The target is the C-terminal domain-containing protein of the DNA polymerase III beta sliding clamp from Parcubacteria bacterium DG_74_2: MKENTRIIPKKYETQLILNRNEFLNKIKTASLFSGKTNEIKLKAVPSKKELEIFSQSPELGENKSSLPCKITGKEIKVSFNWKFLIEGLANIKSSEVNFEMNKEEGPSVLKPVGDATYLYVVMPIKAD

The starting design is a 74-residue minibinder: MLEVNVAYAGRLYSFRATLEGDVIVLTDEDDDDDGRVYRVYLDNMKVEEPPPADLSEDFILEVAEIVEEVLDEQ

Co-folded model of the target and the binder:
Amino acid sequence: MKENTRIIPKKYETQLILNRNEFLNKIKTASLFSGKTNEIKLKAVPSKKELEIFSQSPELGENKSSLPCKITGKEIKVSFNWKFLIEGLANIKSSEVNFEMNKEEGPSVLKPVGDATYLYVVMPIKAD
Amino acid sequence: MLEVNVAYAGRLYSFRATLEGDVIVLTDEDDDDDGRVYRVYLDNMKVEEPPPADLSEDFILEVAEIVEEVLDEQ
Repeated sequence: MKENTRIIPKKYETQLILNRNEFLNKIKTASLFSGKTNEIKLKAVPSKKELEIFSQSPELGENKSSLPCKITGKEIKVSFNWKFLIEGLANIKSSEVNFEMNKEEGPSVLKPVGDATYLYVVMPIKAD
Repeated sequence: MLEVNVAYAGRLYSFRATLEGDVIVLTDEDDDDDGRVYRVYLDNMKVEEPPPADLSEDFILEVAEIVEEVLDEQ
């Protein structure tokens, strides 16, 4: 075991606690509008205590929805591949999920609330 | 032991992660039972063997840091 016990600052800008089924369902709906890039945009809005989910493509139009969540940290907007988000959520059976997001190029992490034996790492598509 | 799934570069990777002394051991769990093992030495942040070209050393180090943080919290 490493003797250095100094805790490194957490690796996320914003942490969300979300209802797992609502999050999964809204991602599935948004996926219908993402086109070939498989991109969806997630925006955590602390002042509203909501996560906004947006997708669009020129061929298919757009979808915008939101769900309530507990938010710690700053407002953040990050894009993901919806296929990988759905895969991660499908492997989580808890009623709530912990979603830790970073600005720009940092990995994001999904963790089941109440289960310390699993984590899922997903990279954003692009930081803007 | 920690199960870690990682979405990277358009691919999905599954690891079993343990902390053995100062070393994070990531076992790549593919269906062939001959999982590749990445050993990350925490005192110098070095991966014992270079990963394949499509799985960068920098990414393995980032995963190891996340794993270390989670395992230290137990």

The site centres on the target strand Y118–V122, flanked by helix residues F84, E87 and N91 and by P107, V109 and K11. The binder's first strand pairs with it through backbone hydrogen bonds, while the binder's helix lies against target P107, V109, L119 and V121. All structures and outcomes here are model predictions, and experiments might disagree. Each round mutates the parent sequence, meaning the best design so far.

Problem: What does V6→L/E69→Q do to the starting design?

Solution: The modelled interface is essentially unchanged. Strand residue 6 touches target V121 as either valine or leucine. In the helix, E69 only grazes the target, whereas Q69 hydrogen-bonds to the backbone of target K11. Binder A7 and Y8 also gain contact with target M123, but none of this brings a net benefit, so the parent sequence stays.

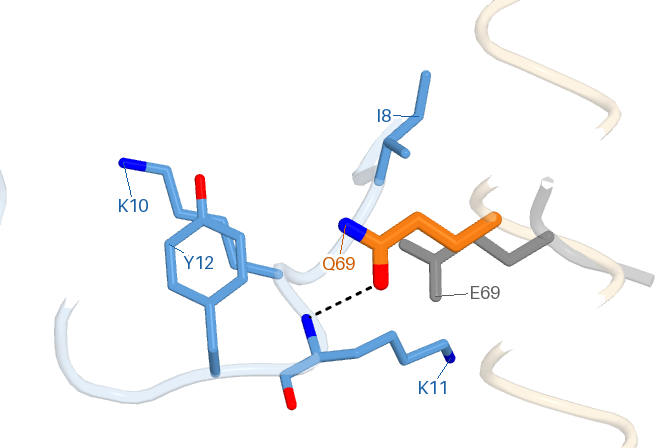
E69→Q near target I8, K10 and K11, with the old side chain gray, the new one orange and target residues blue. Here and below, any dashes link polar atoms that lie close in one sampled model; the discussion ignores those that don't recur across predictions.

Problem: How does the helix respond to E65→Q/I66→F?

Solution: The modelled interface deteriorates, and the pair is dropped. E65 had formed a salt bridge with target K11, and I66 had nestled among target P107, V109, L119 and V121. The mutant cannot be placed reliably on the target. Phenylalanine may be too bulky here, though the lost charge could also contribute.

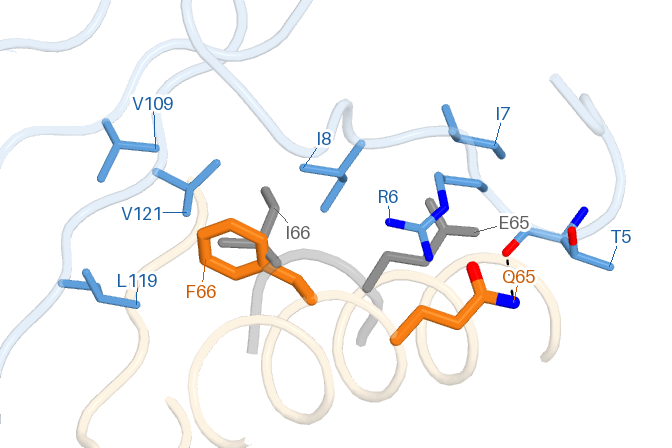
E65→Q/I66→F with target I7, I8, V109, L119 and V121.

Problem: What follows from G10→A, in a binder loop?

Solution: The modelled interface holds steady. With or without the added methyl group, this residue only brushes target F84. Glycine stays.

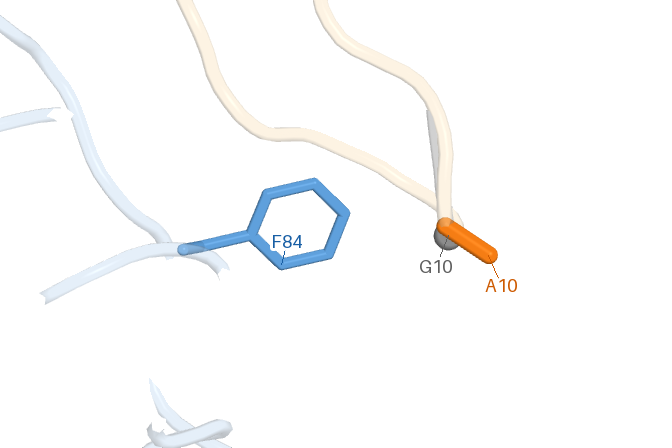
G10→A beside target F84.

Problem: What is the effect of N5→K/E49→A?

Solution: The modelled interface improves, giving a new parent sequence. On the first strand, K5 gives up asparagine's hydrogen bond to target Y118, but still lies against Y118 and Y120 and now reaches N91. Its long side chain plausibly suits these aromatic rings. Loop residue 49 makes no lasting target contact in either form, which points toward K5, although neither mutation is tested alone.

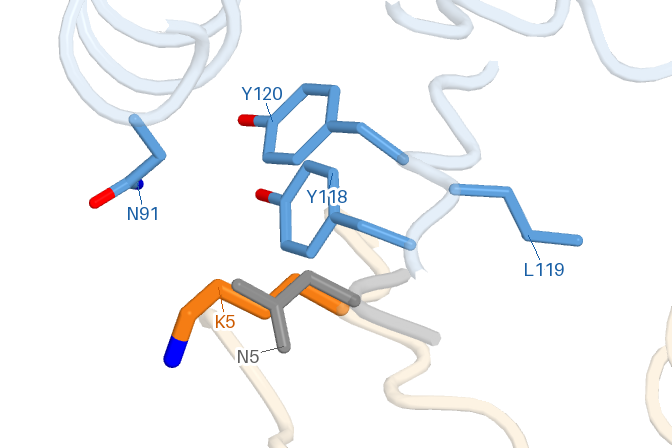
N5→K with target N91, Y118 and Y120.

Problem: Does E3→N, on the first strand, make a difference?

Solution: The modelled interface stays level. Asparagine keeps the backbone pairing with target T117 and L119 and the contact with Y118. Its extra hydrogen bond to the T117 backbone brings no evident gain, and E3 remains.

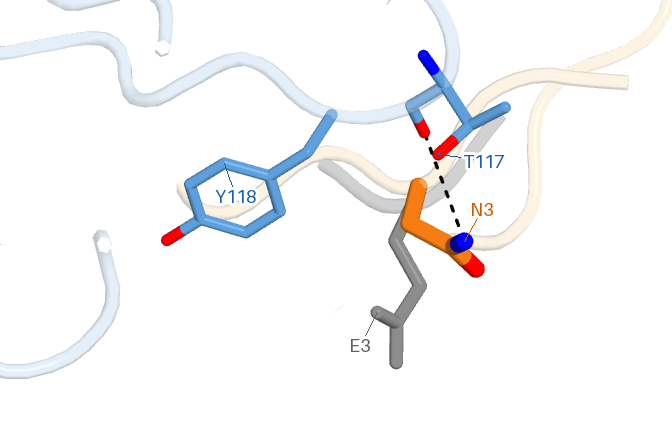
E3→N with target T117 and Y118.

Problem: How does the design fare with L2→Q/F59→L?

Solution: The modelled interface deteriorates, so neither is kept. Strand residue L2 had rested on target T117, Y118 and L119. Glutamine adds hydrogen bonds to the backbone of A116 and T117 but leaves Y118. In the helix, L59 still touches target M123, while binder K5 and L12 lose target N91 and F84, respectively. Reduced hydrophobic coverage at either mutated position could be responsible.

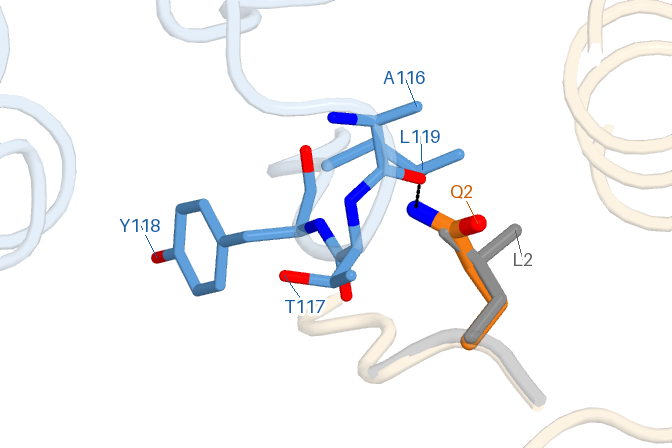
L2→Q with target A116, T117, Y118 and L119.

Problem: What happens with E3→I/K5→E?

Solution: There is little change in the modelled interface, and the parent sequence stands. I3 reproduces the contacts of E3. E5 stays against target Y118 and Y120 and hydrogen-bonds to N91 and Y118. A positive charge at position 5 therefore seems dispensable in this combination.

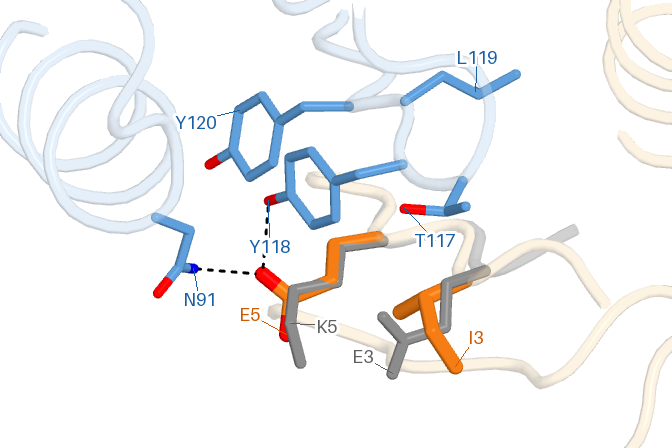
E3→I/K5→E with target N91, T117, Y118 and Y120.

Problem: What comes of E62→Y, in the helix?

Solution: This mutation improves the modelled interface and enters the parent sequence. Glutamate had touched target P107, and tyrosine covers V109 as well. An aromatic ring probably suits this nonpolar patch better than a carboxylate does. Binder F59 also gains target P107, and binder V70 gains A116. The improvement comes despite the loss of binder V6's contact with V121 and of the salt bridge from binder E65 to target K11.

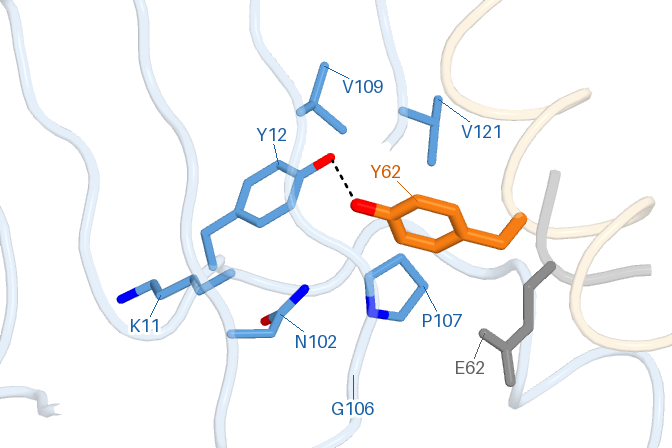
E62→Y with target N102, P107, V109 and V121.

Problem: How does I66→L/V70→Q, further along the helix, turn out?

Solution: The modelled interface improves, and both mutations carry forward. L66 keeps target V109 but releases L119. Q70 retains valine's contacts with target A116 and L119 and adds a hydrogen bond to the A116 backbone, which valine's side chain cannot form. Binder V6 regains target V121, while binder Y62 loses V109. The new bond may help, but the two mutations' contributions are not separated.

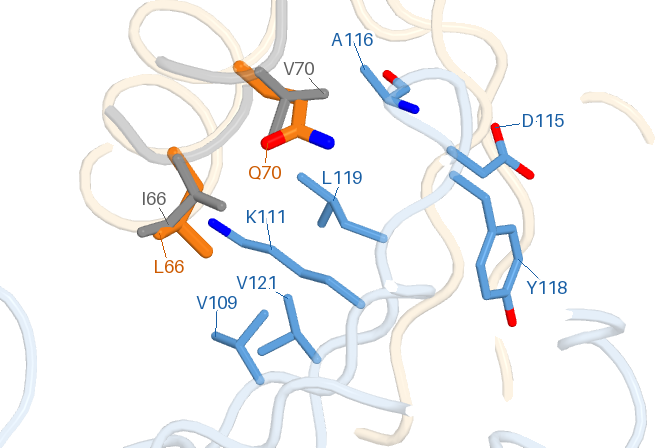
I66→L/V70→Q with target V109, A116, L119 and V121.

Problem: What does Q70→H do?

Solution: It makes the modelled interface deteriorate, so Q70 stays. Histidine preserves both the hydrogen bond to the target A116 backbone and the contacts with A116 and L119. However, binder Q74 loses its own bond to that backbone. The rigid ring may accommodate the binder's tail less well than flexible glutamine.

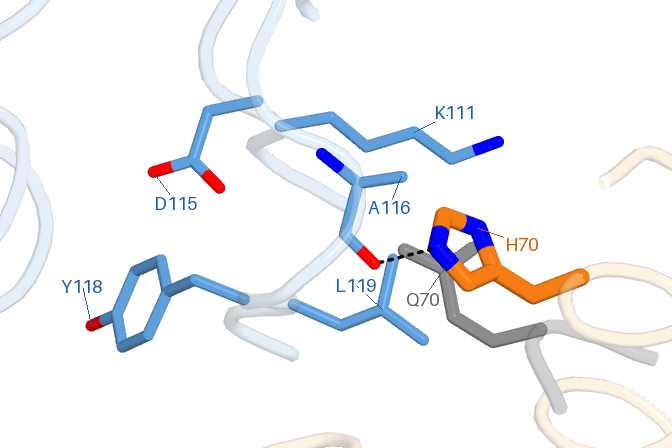
Q70→H with target K111, A116 and L119.

Problem: What is the result of F59→V/Y62→E?

Solution: The modelled interface deteriorates sharply, and the pair is discarded. F59 had spanned target P107, V121 and M123, whereas the short valine makes no lasting contact. E62 still touches P107. Further along the helix, L66 gains target V121 and Q70 shifts from target L119 to K111. Reversing the earlier tyrosine gain probably costs something, and uncovering the patch beneath F59 likely adds to it.

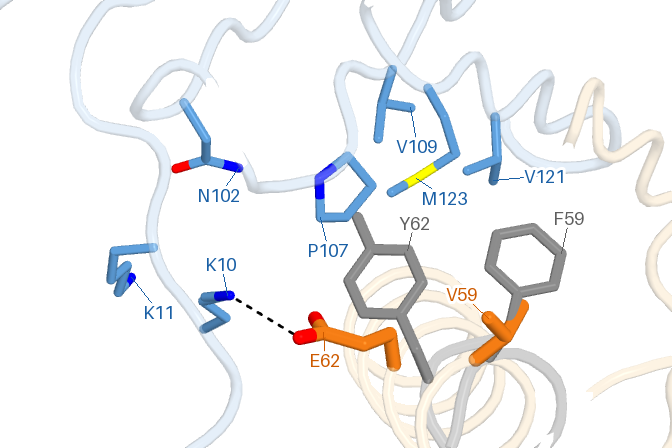
F59→V/Y62→E with target P107, V109, V121 and M123.

Problem: Where does K5→E/E69→F lead?

Solution: The modelled interface deteriorates, leaving the parent sequence in place. E5 again hydrogen-bonds to target N91 and Y118, but here sits near the like-charged E87. In the helix, E69 has by now formed a salt bridge with target K11, which phenylalanine replaces with simple contact. Since E5 was tolerated earlier, the change at 69 is the likelier cause, though repulsion may contribute.

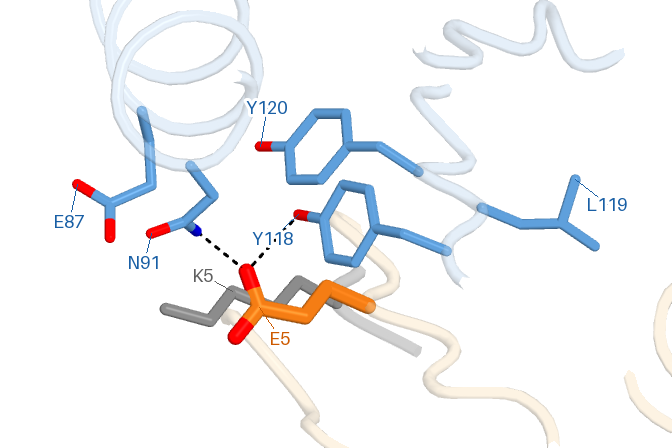
K5→E with target E87, N91, Y118 and Y120.

Problem: Does D32→E/V67→A alter anything?

Solution: The modelled interface is about the same, and neither is adopted. Loop residue 32 has no lasting target contact, and helix residue 67 goes from none to grazing target L119. Binder Q70 loses its hydrogen bond to target A116, suggesting that this bond alone is not decisive.

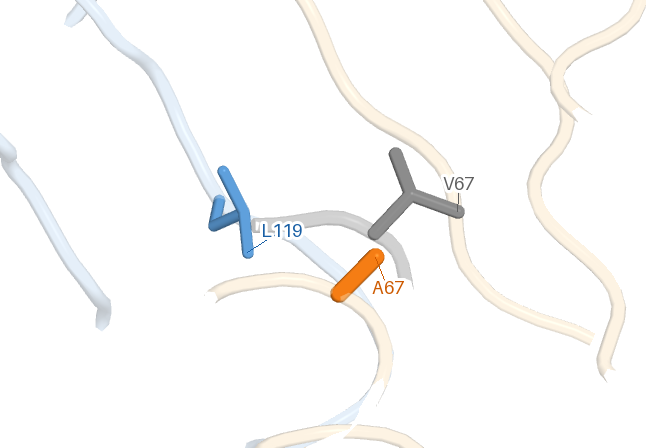
V67→A near target L119.

Problem: What about E3→I/E48→V?

Solution: The modelled interface shows no real shift, and the parent sequence is retained. I3 again keeps the backbone bonds to target T117 and L119 and the contact with Y118. Residue 48, on another binder strand, does not engage the target in either form.

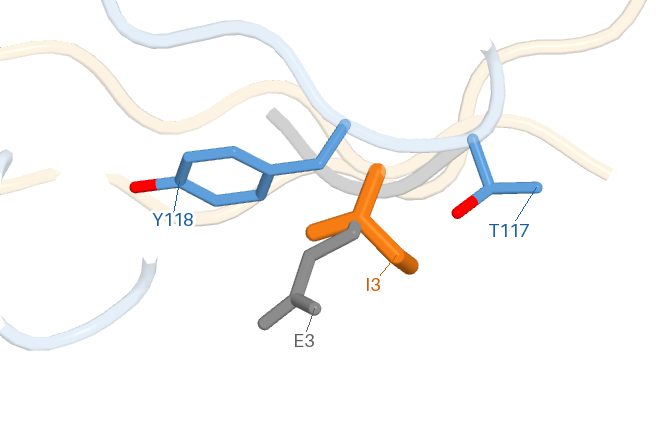
E3→I with target T117 and Y118.

Problem: How does the first strand take K5→V/A7→I?

Solution: A large deterioration of the modelled interface rules the pair out. V5 keeps target Y118 and Y120 but no longer reaches N91. A7 had fitted against target F84 and V122. Isoleucine keeps F84, trades V122 for Y120 and loses the backbone bond to M123. Its branched side chain may pry the strands apart, although V5 could share the blame.

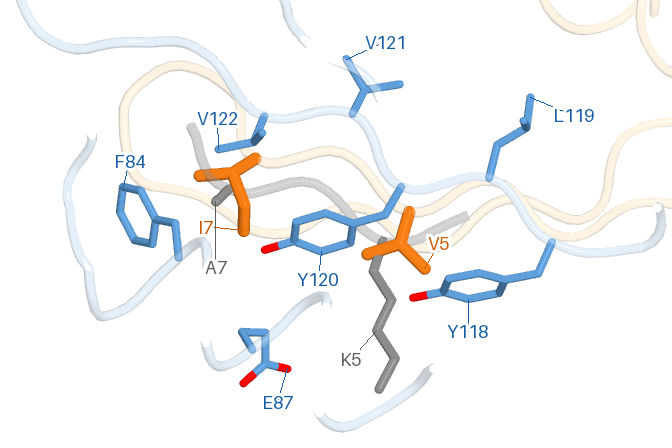
K5→V/A7→I with target F84, Y118, Y120 and V122.

Problem: What does P51→E, in a binder loop, change?

Solution: The modelled interface is effectively the same. Neither residue makes lasting contact with the target, and proline stays.

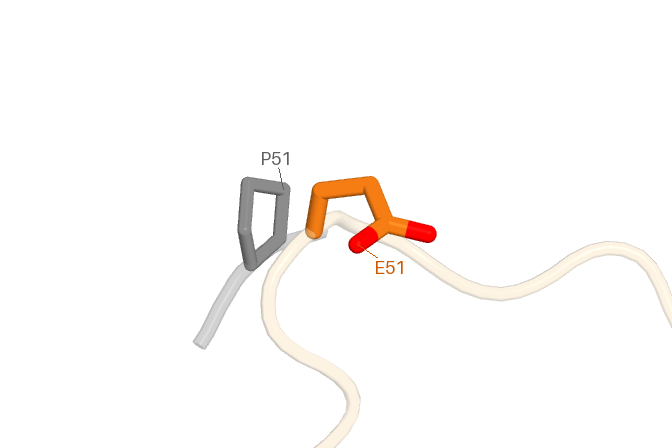
P51→E, with no target residue close enough to be drawn.

The best design overall carries N5→K/E49→A/E62→Y/I66→L/V70→Q, and its confidently modelled interface is greatly improved over the start: MLEVKVAYAGRLYSFRATLEGDVIVLTDEDDDDDGRVYRVYLDNMKVEAPPPADLSEDFILYVAELVEEQLDEQ

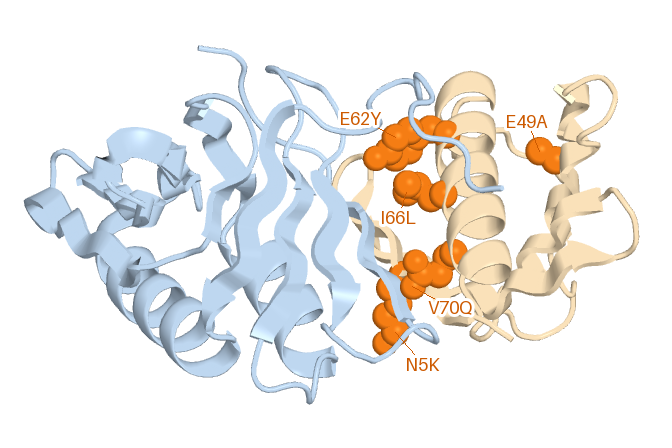
The whole final complex, with the target pale blue, the binder pale orange and side chains that differ from the start as orange spheres.

The predictions favor a binder strand whose residues 3, 5 and 7 pair with the target backbone from T117 to M123. Along it, they favor leucine at 2 against target T117 and Y118, a long polar side chain such as lysine at 5 across Y118 and Y120 toward N91, and small alanine at 7 against F84 and V122. Position 3 accepts varied side chains, probably because it works mainly through its backbone.

On the binder helix, the predictions favor aromatics at 59 and 62 over the target's P107, V121 and M123 patch, leucine at 66 against V109, glutamate at 69 near K11, and glutamine at 70 beside A116. They disfavor histidine at 70 and glutamate at 62. Judging from paired mutations only, they also argue against a polar residue at 2, valine at 5 with isoleucine at 7, smaller residues at 59, and phenylalanine at 66 or 69. Extra hydrogen bonds alone do not reliably improve the modelled interface, and mutations away from the site show no clear benefit of their own.